The chemical problem at this site is to cover exposed hydrophobic side chains on the target's strands while also satisfying the backbone groups and scattered charges around them. The target is a HlyD family secretion protein from Rhodobacterales, and the binder is an 88-residue helical miniprotein. Structures and binding verdicts alike come from prediction, with nothing measured.

Target: MLFDPEPGETVQKLMSVTLAEFETGVARLTGAAAVSTGAVYDLSPAAAGKPVTAHFVPQPDAVLGGLVRLPRVQVTLDLRALDKDARAGFVLQFDRVFQRGGG

Starting binder: NLEKEAEKAIDKLEKDFKKLVKKLAKENGLDPEGDKFVKKVLRKVRKVFKDLREQFPPENFGYNVLPRLARELRKAIKKLFKKHKKKQ

Predicted starting complex, target first:
Amino acid sequence: MLFDPEPGETVQKLMSVTLAEFETGVARLTGAAAVSTGAVYDLSPAAAGKPVTAHFVPQPDAVLGGLVRLPRVQVTLDLRALDKDARAGFVLQFDRVFQRGGG
Amino acid sequence: NLEKEAEKAIDKLEKDFKKLVKKLAKENGLDPEGDKFVKKVLRKVRKVFKDLREQFPPENFGYNVLPRLARELRKAIKKLFKKHKKKQ
Repeated sequence: MLFDPEPGETVQKLMSVTLAEFETGVARLTGAAAVSTGAVYDLSPAAAGKPVTAHFVPQPDAVLGGLVRLPRVQVTLDLRALDKDARAGFVLQFDRVFQRGGG
Repeated sequence: NLEKEAEKAIDKLEKDFKKLVKKLAKENGLDPEGDKFVKKVLRKVRKVFKDLREQFPPENFGYNVLPRLARELRKAIKKLFKKHKKKQ
């Protein structure tokens, strides 16, 4: 399992998820139905109420070798409200949710 | 570091799929080293992993990409062998 112990104030991830899969993962992470405005998801319930967000930006599908088409999404986490230790913990929690069920 | 671990995982997955193709070839009575269809499938697998590195660069690599690719590529390869068998 990949782990970044010192993530910055923003974290960009290129993920392979559909919108429905992403919202399911957000709900697992936060413990409540996904809440968004303009493709920006409120993750504060998973961050002790601090303003943490994920920006969900679809990209063109990845087409690989003429055999496989994968959804492709840039997800940007805004972690500015968290201190360094909380950022690492939050990103680890995020990655665990999406690595397991993000398929 | 994260980039090196992603590159290792990609390389391992590619090797595993090359083995899968050769295993499926044997199971379908095809020469895993010389058969034209098998060679074509192996070229497609190499292209898949080349395209993966270009479209999901290891420095920005989401952890879920490889399990998803593995499921979809396995299905695609099995379909290619089924389709080939029906034409024989």

The binder's second and third helices lie against target Leu64, Leu67, Val68 and Leu70, and the loop between them runs alongside target Leu14. Below, residues are the binder's unless assigned to the target.

## Mutant 1

A quick pass on p.Val48Ala + p.Gln55Tyr + p.Phe56Trp suggests no real shift in predicted binding. Trp56 reaches further, to target Met15 and Leu70, but Ala48 falls short of target Leu67 and Tyr55 lacks the glutamine's hydrogen bonds. Gains and losses may cancel, and the starting design stays.

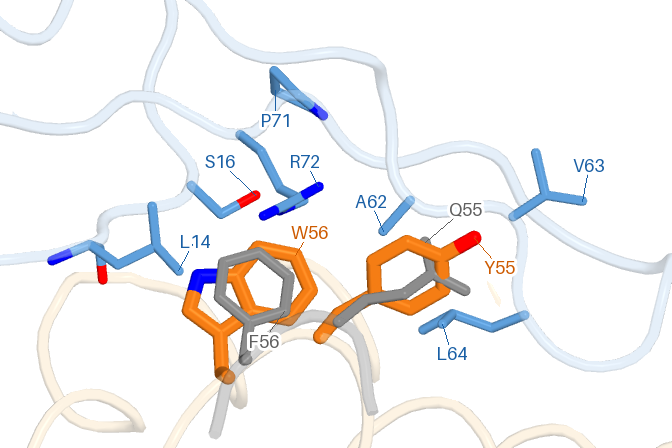
p.Phe56Trp and p.Gln55Tyr near target Leu14, Ala62 and Arg72, with old side chains gray, new ones orange and target residues blue. The close-ups each come from a single predicted structure, whose polar contacts are dashed; a bond that most other predictions lack is treated as absent in the text.

## Mutant 2

Checked in silico, p.Arg68His + p.Leu80Glu looks like a downgrade. His68 keeps the hydrogen bond to the target's Ser16 backbone but loses the salt bridge to its Glu21, which Arg71 picks up. Glu80 puts a charge against target Leu67, so either change could be responsible.

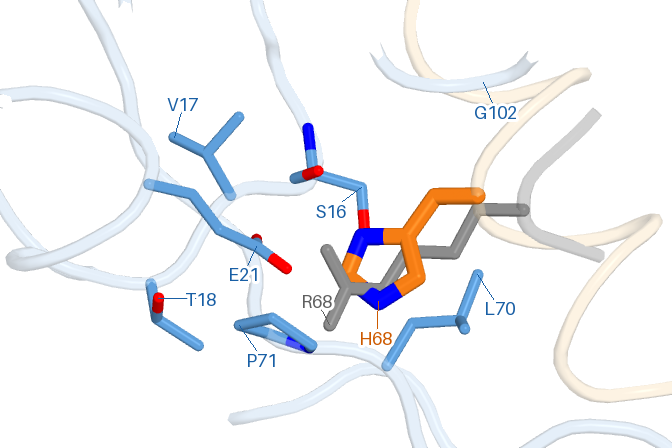
p.Arg68His beside target Ser16, Glu21, Leu70 and Pro71.

## Mutant 3

With p.Lys47Glu + p.Phe56Ala + p.Glu72Tyr, predicted affinity falls sharply. Phe56 had nestled among target Leu14, Ser16, Ala62 and Arg72; alanine holds none of them, and the binder shifts. Glu47 only grazes target Gly65, while Tyr72 keeps the glutamate's partners. The vacated space at 56 is a plausible culprit.

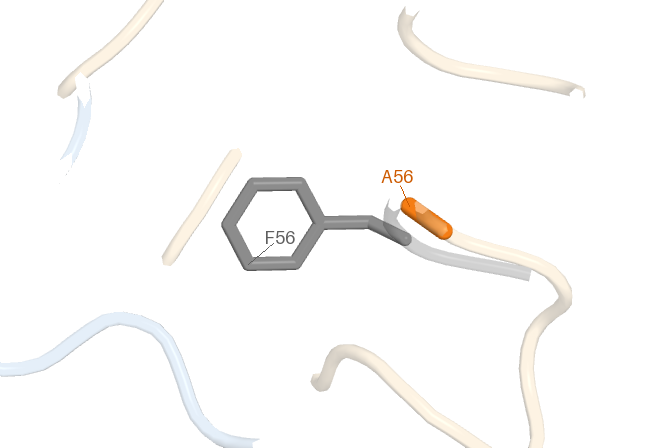
p.Phe56Ala, with the old binder overlaid on the new pose and no target residue near enough to draw.

## Mutant 4

Upon p.Val65Leu + p.Arg68Tyr, the modelled complex forms far less readily. Leu65, like the valine, hardly meets the target. Tyr68 retains only target Leu70, giving up the Ser16 hydrogen bond and Glu21 salt bridge. A ring apparently cannot replace arginine's reach and charge.

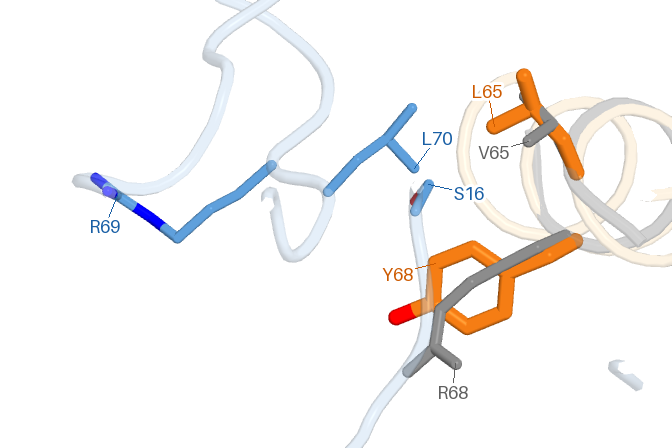
p.Arg68Tyr and p.Val65Leu near target Ser16, Arg69 and Leu70, with the old binder overlaid on the new pose.

## Mutant 5

On a quick pass, p.Lys44Arg + p.Tyr63Ser seems to help predicted binding. Arg44 rests on target Leu67 as the lysine did. Tyr63 had reached the target's Leu2 and Phe3 backbone; serine instead hydrogen-bonds to the backbone of its Asp95. The smaller residue may let the neighbours settle, since Asn64 and Val65 gain packing on target Ser16 and Met15. This becomes the best design so far, and both changes carry forward.

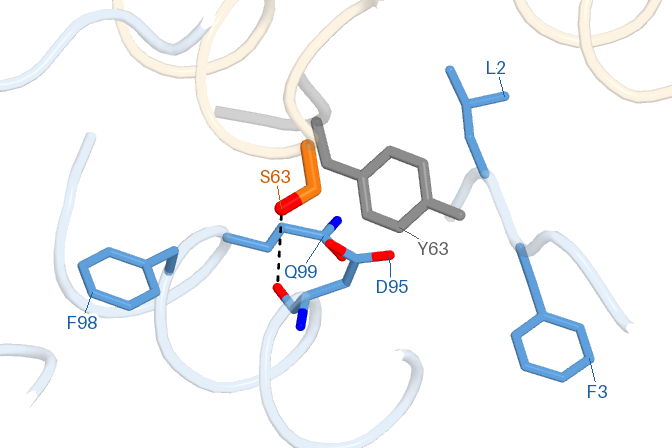
p.Tyr63Ser among target Leu2, Phe3, Asp95 and Gln99.

## Mutant 6

In silico, p.Arg44Asn + p.Phe61Gly + p.Leu69His looks like a major downgrade. Asn44 nearly lets go of target Leu67, and Ser63 loses target Asp95. Positions 61 and 69 make little contact before or after, so glycine's flexibility or histidine's polarity may act indirectly.

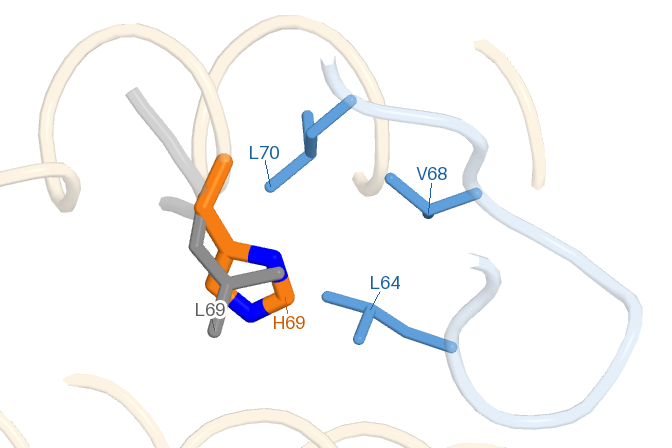
p.Leu69His facing target Leu64, Val68 and Leu70.

## Mutant 7

With p.Gly62Ser + p.Asn64Thr, computed affinity stays about where it was. Ser62 keeps the main-chain pairing with target Leu14, and Thr64 keeps the hydrogen bond to the target's Ser16 backbone while touching its Val17 and Phe98. Preserving those bonds may explain the tolerance. Neither change is kept.

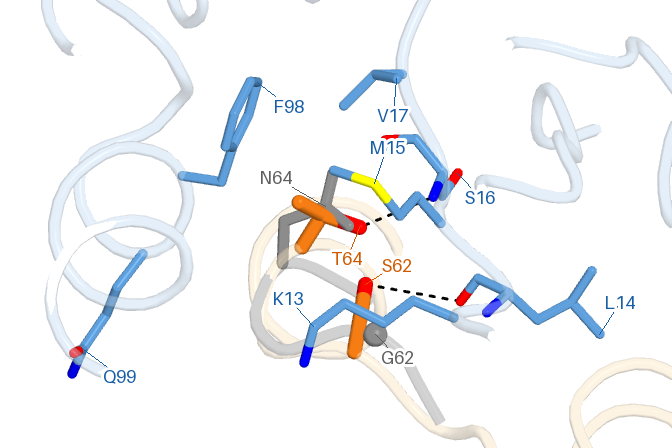
p.Asn64Thr and p.Gly62Ser along target Leu14, Met15, Ser16 and Phe98.

## Mutant 8

After p.Val65Tyr + p.Leu69Lys, the complex is predicted to form much less readily. Tyr65 leaves target Met15 for Val17 and Phe98, and Lys69 lies on target Leu70 and Pro71. Meanwhile Asn60 loses its backbone pairing with target Leu14, suggesting that the new contacts come at the loop's expense.

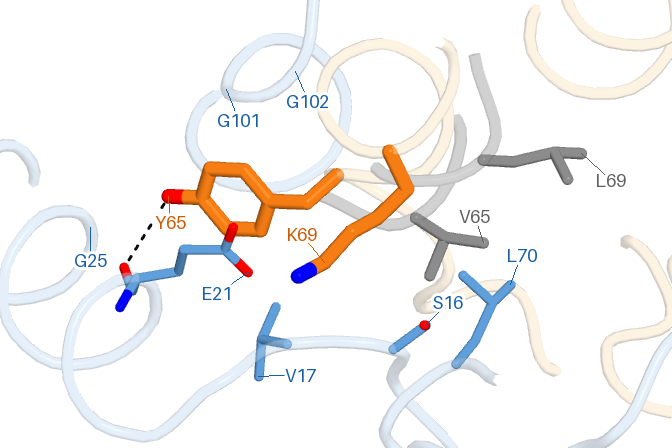
p.Val65Tyr and p.Leu69Lys near target Val17, Glu21 and Leu70, with the old binder overlaid on the new pose.

## Mutant 9

At first pass, p.Gln55Met + p.Phe56Glu + p.Asn64Val seems to hurt modelled binding. Met55 and Val64 lack the amides that hydrogen-bonded to the target's Val63 and Ser16 backbone. Glu56 still touches target Leu14, but the binder moves, and residues 60 and 62 lose their main-chain pairing with that leucine.

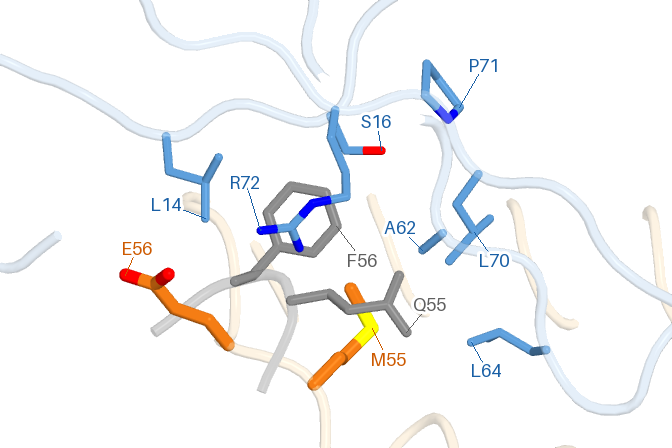
p.Phe56Glu and p.Gln55Met near target Leu14, Ala62 and Arg72.

## Mutant 10

Checked computationally, p.Gln55Val + p.Asn64Gln looks like a step down. Gln64 preserves the bond to target Ser16 and adds packing. Val55 trades hydrogen bonds with target Val63 and Arg72 for nonpolar contact. That could be the cost, although Tyr55 lost the same bonds in mutant 1 without a net penalty.

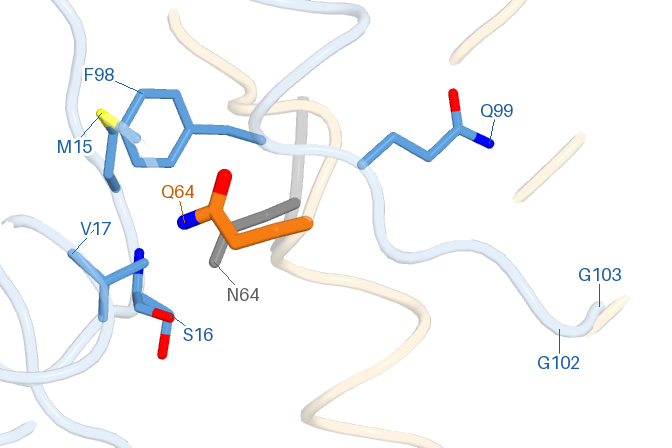
p.Asn64Gln beside target Ser16, Val17 and Phe98.

## Mutant 11

With p.Ser63Asn + p.Leu73Tyr, predicted affinity falls. Asn63 abandons target Asp95 for the backbone of target Leu2. Tyr73 spreads from target Val68 onto Leu67, which Val48 no longer touches, so the ring may merely displace an existing contact.

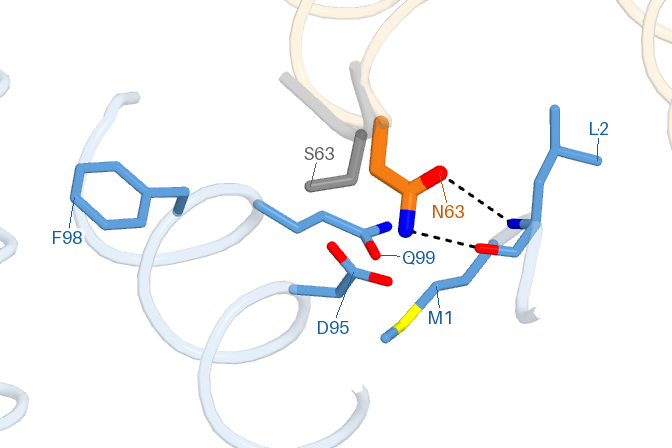
p.Ser63Asn between target Leu2 and Asp95.

## Mutant 12

Upon p.Glu5Leu + p.Leu52Val + p.Phe56Glu, the modelled complex forms far less readily. Glu56 makes a salt bridge with target Arg72 but has none of phenylalanine's packing, and Gln55 loses target Ala62 and Val63. Leu5 drops the contact with target Leu2, while Val52 gains target Leu64. The charge pair apparently cannot offset the losses.

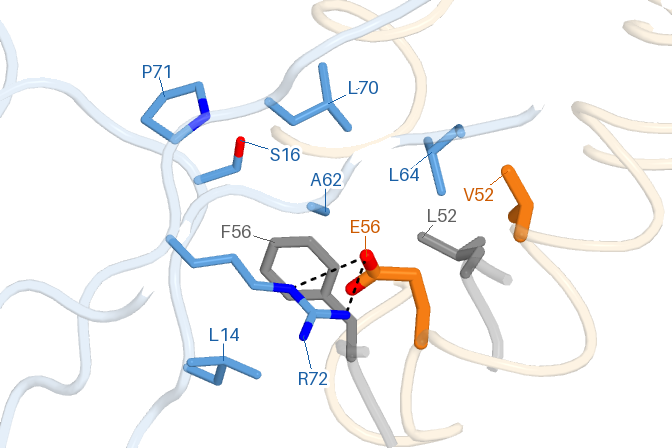
p.Phe56Glu and p.Leu52Val near target Leu14, Leu64 and Arg72.

## Mutant 13

A quick look at p.Ser63Arg + p.Leu80Tyr points to weaker predicted binding. Arg63 forms a salt bridge with target Asp95 and touches Leu2 and Gln99 there, while Tyr80 stays on target Leu67. These richer contacts do not explain the drop, though serine's bond to the Asp95 backbone is gone.

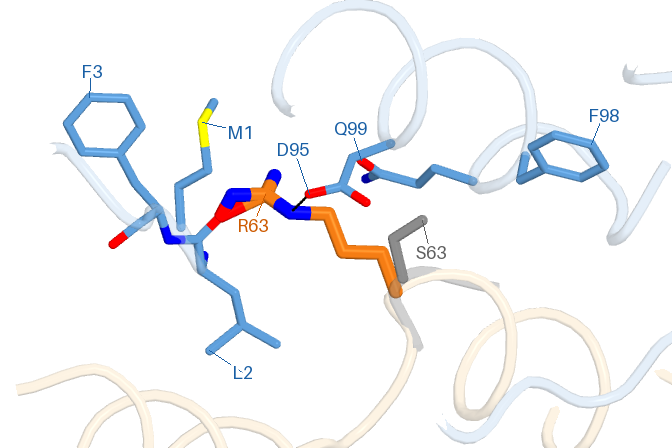
p.Ser63Arg among target Leu2, Asp95 and Gln99.

## Mutant 14

In silico, p.Arg44His + p.Leu69Ile looks like a wash. His44 keeps target Leu67 and adds a hydrogen bond to the target's Gly65 backbone. Ile69 sits more firmly on target Leu64 and Leu70. Both suit this hydrophobic patch, but neither is carried forward.

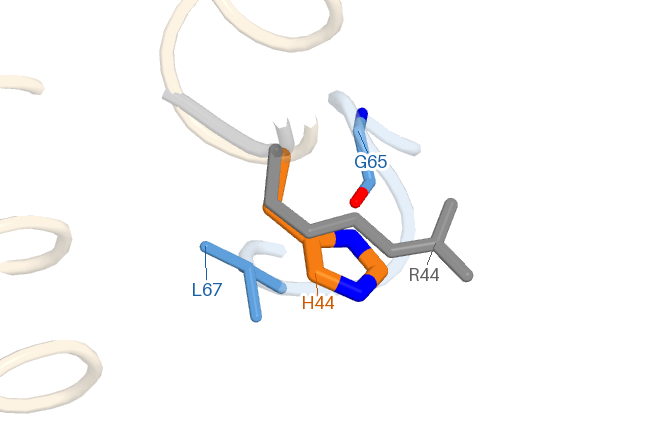
p.Arg44His beside target Gly65 and Leu67.

## Mutant 15

With p.Phe56Tyr + p.Asn64Leu + p.Arg71Leu, computed affinity falls steeply. Tyr56 keeps most of phenylalanine's contacts, and position 71 was hardly engaged. Leu64 touches target Val17, Phe98 and Gln99 but cannot make asparagine's bond to target Ser16, and Ser63 loses target Asp95. Those polar losses are the likelier cause.

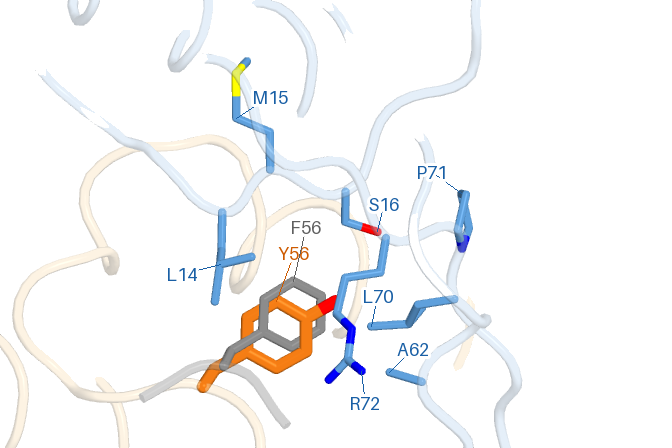
p.Phe56Tyr among target Leu14, Ser16, Ala62 and Arg72.

## Mutant 16

Following p.Ser63Leu + p.Leu69Ala + p.Glu72Arg, the predicted complex forms less readily. Leu63 lies against target Asp95 and Gln99 without serine's hydrogen bond, and Ala69 offers little surface. Arg72 gives up target Leu70 for a bond to the target's Arg69 backbone. Any of these could contribute.

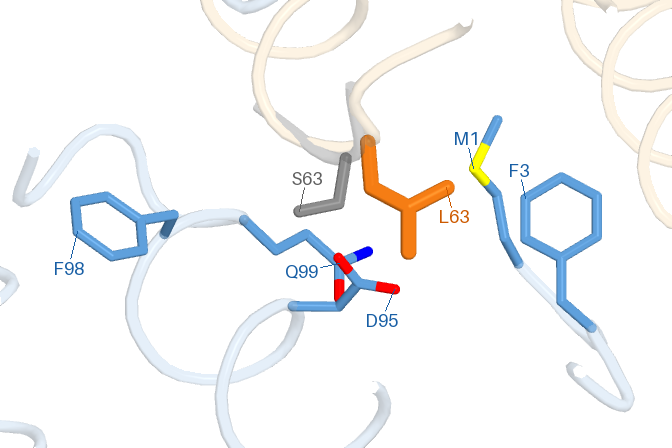
p.Ser63Leu beside target Asp95, Phe98 and Gln99.

## Mutant 17

A quick pass on p.Leu2Ile + p.Arg68His suggests serious harm to predicted binding. Ile2 loses hold of the target's Leu2 and Asp4. His68 still bonds to target Ser16 and covers Leu70 and Pro71, but the Glu21 salt bridge disappears, as in every replacement of Arg68.

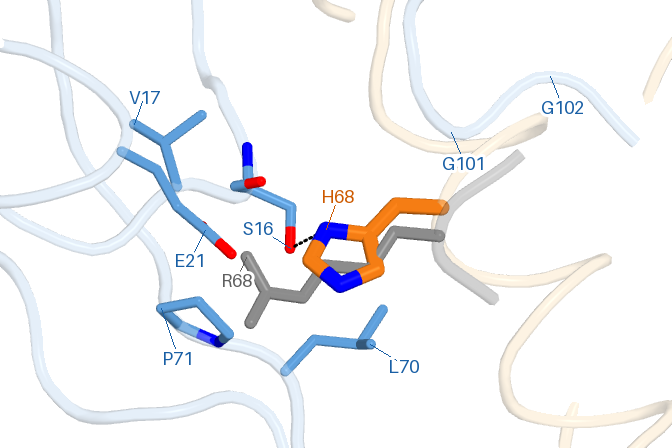
p.Arg68His near target Ser16, Glu21 and Pro71.

## Mutant 18

Checked in silico, p.Lys47Gln + p.Phe56Asp + p.Asn60Leu looks like an upgrade. Asp56 forms a salt bridge with target Arg72 while still touching target Leu14, a combination neither Glu56 mutant achieved. Gln47 stays on target Gly65, and Leu60 keeps the backbone pairing with target Leu14, though Gln55 loses its hydrogen bonds. The shorter acid may fit better, but its effect is not isolated. All three changes enter the best design so far.

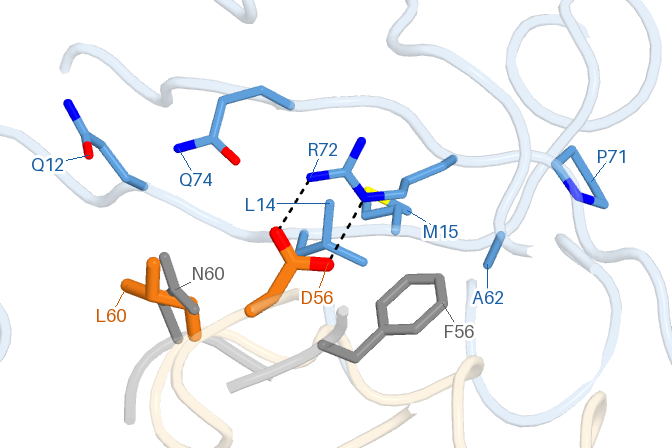
p.Phe56Asp and p.Asn60Leu near target Gln12, Leu14 and Arg72.

## Mutant 19

With p.Gln55Leu + p.Asn64Thr + p.Pro67Ile, predicted affinity drops sharply. Leu55 loses target Arg72, and Thr64 keeps target Ser16. Ile67 newly touches target Gln99, while Ser63 loses both that residue and target Asp95. Since Thr64 was tolerated in mutant 7, the other changes are more suspect; removing proline may reshape the start of the helix.

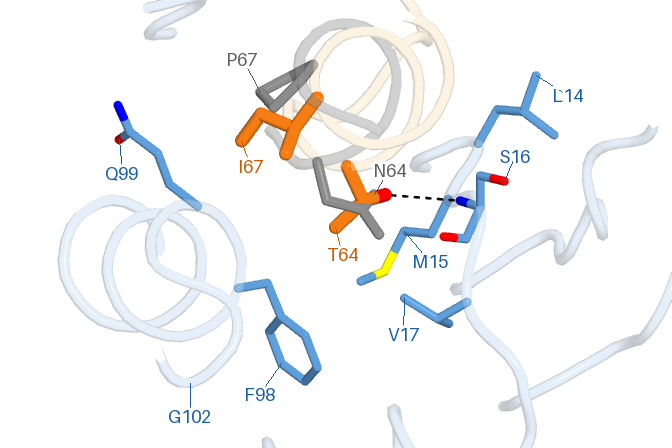
p.Asn64Thr and p.Pro67Ile near target Ser16, Val17, Phe98 and Gln99.

## What the target wants

The best design overall is mutant 18, which carries p.Lys44Arg + p.Lys47Gln + p.Phe56Asp + p.Asn60Leu + p.Tyr63Ser and has a confidently predicted interface.

Final binder: NLEKEAEKAIDKLEKDFKKLVKKLAKENGLDPEGDKFVKKVLRRVRQVFKDLREQDPPELFGSNVLPRLARELRKAIKKLFKKHKKKQ

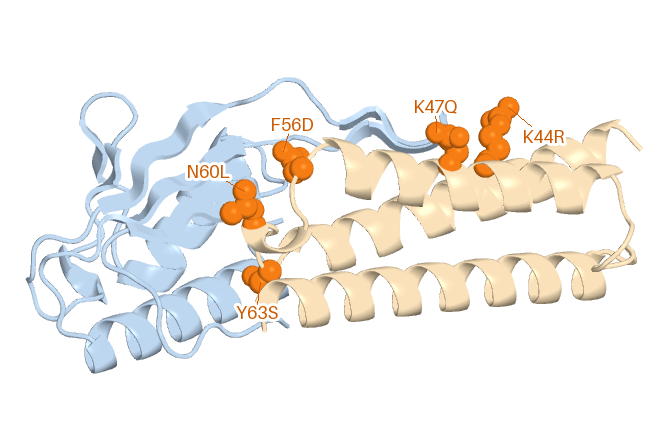
The whole final complex, with the target pale blue, the binder pale orange and side chains differing from the start as orange spheres.

The predictions favor hydrophobic cover for target Leu64, Leu67, Val68 and Leu70, supplied by Val48, Leu69, Leu73 and Leu80, with a side chain at 44 large enough to reach target Leu67. Beside this patch, they favor precise polar contacts: main-chain pairing of residues 60 and 62 with target Leu14, a small serine at 63 against the target's Asp95 backbone, and asparagine at 64 bonding to target Ser16. Arginine at 68 pairs with target Glu21, and aspartate at 56 with target Arg72, though phenylalanine or tryptophan also fits there.

The models disfavor alanine or glutamate at 56, aliphatic residues at 55 or 64, larger residues at 63 or 65, and replacing Arg68. Because every mutant combines changes, these preferences remain inferences, but extra contacts repeatedly fail to improve predicted binding when the backbone hydrogen bonds around the loop are lost.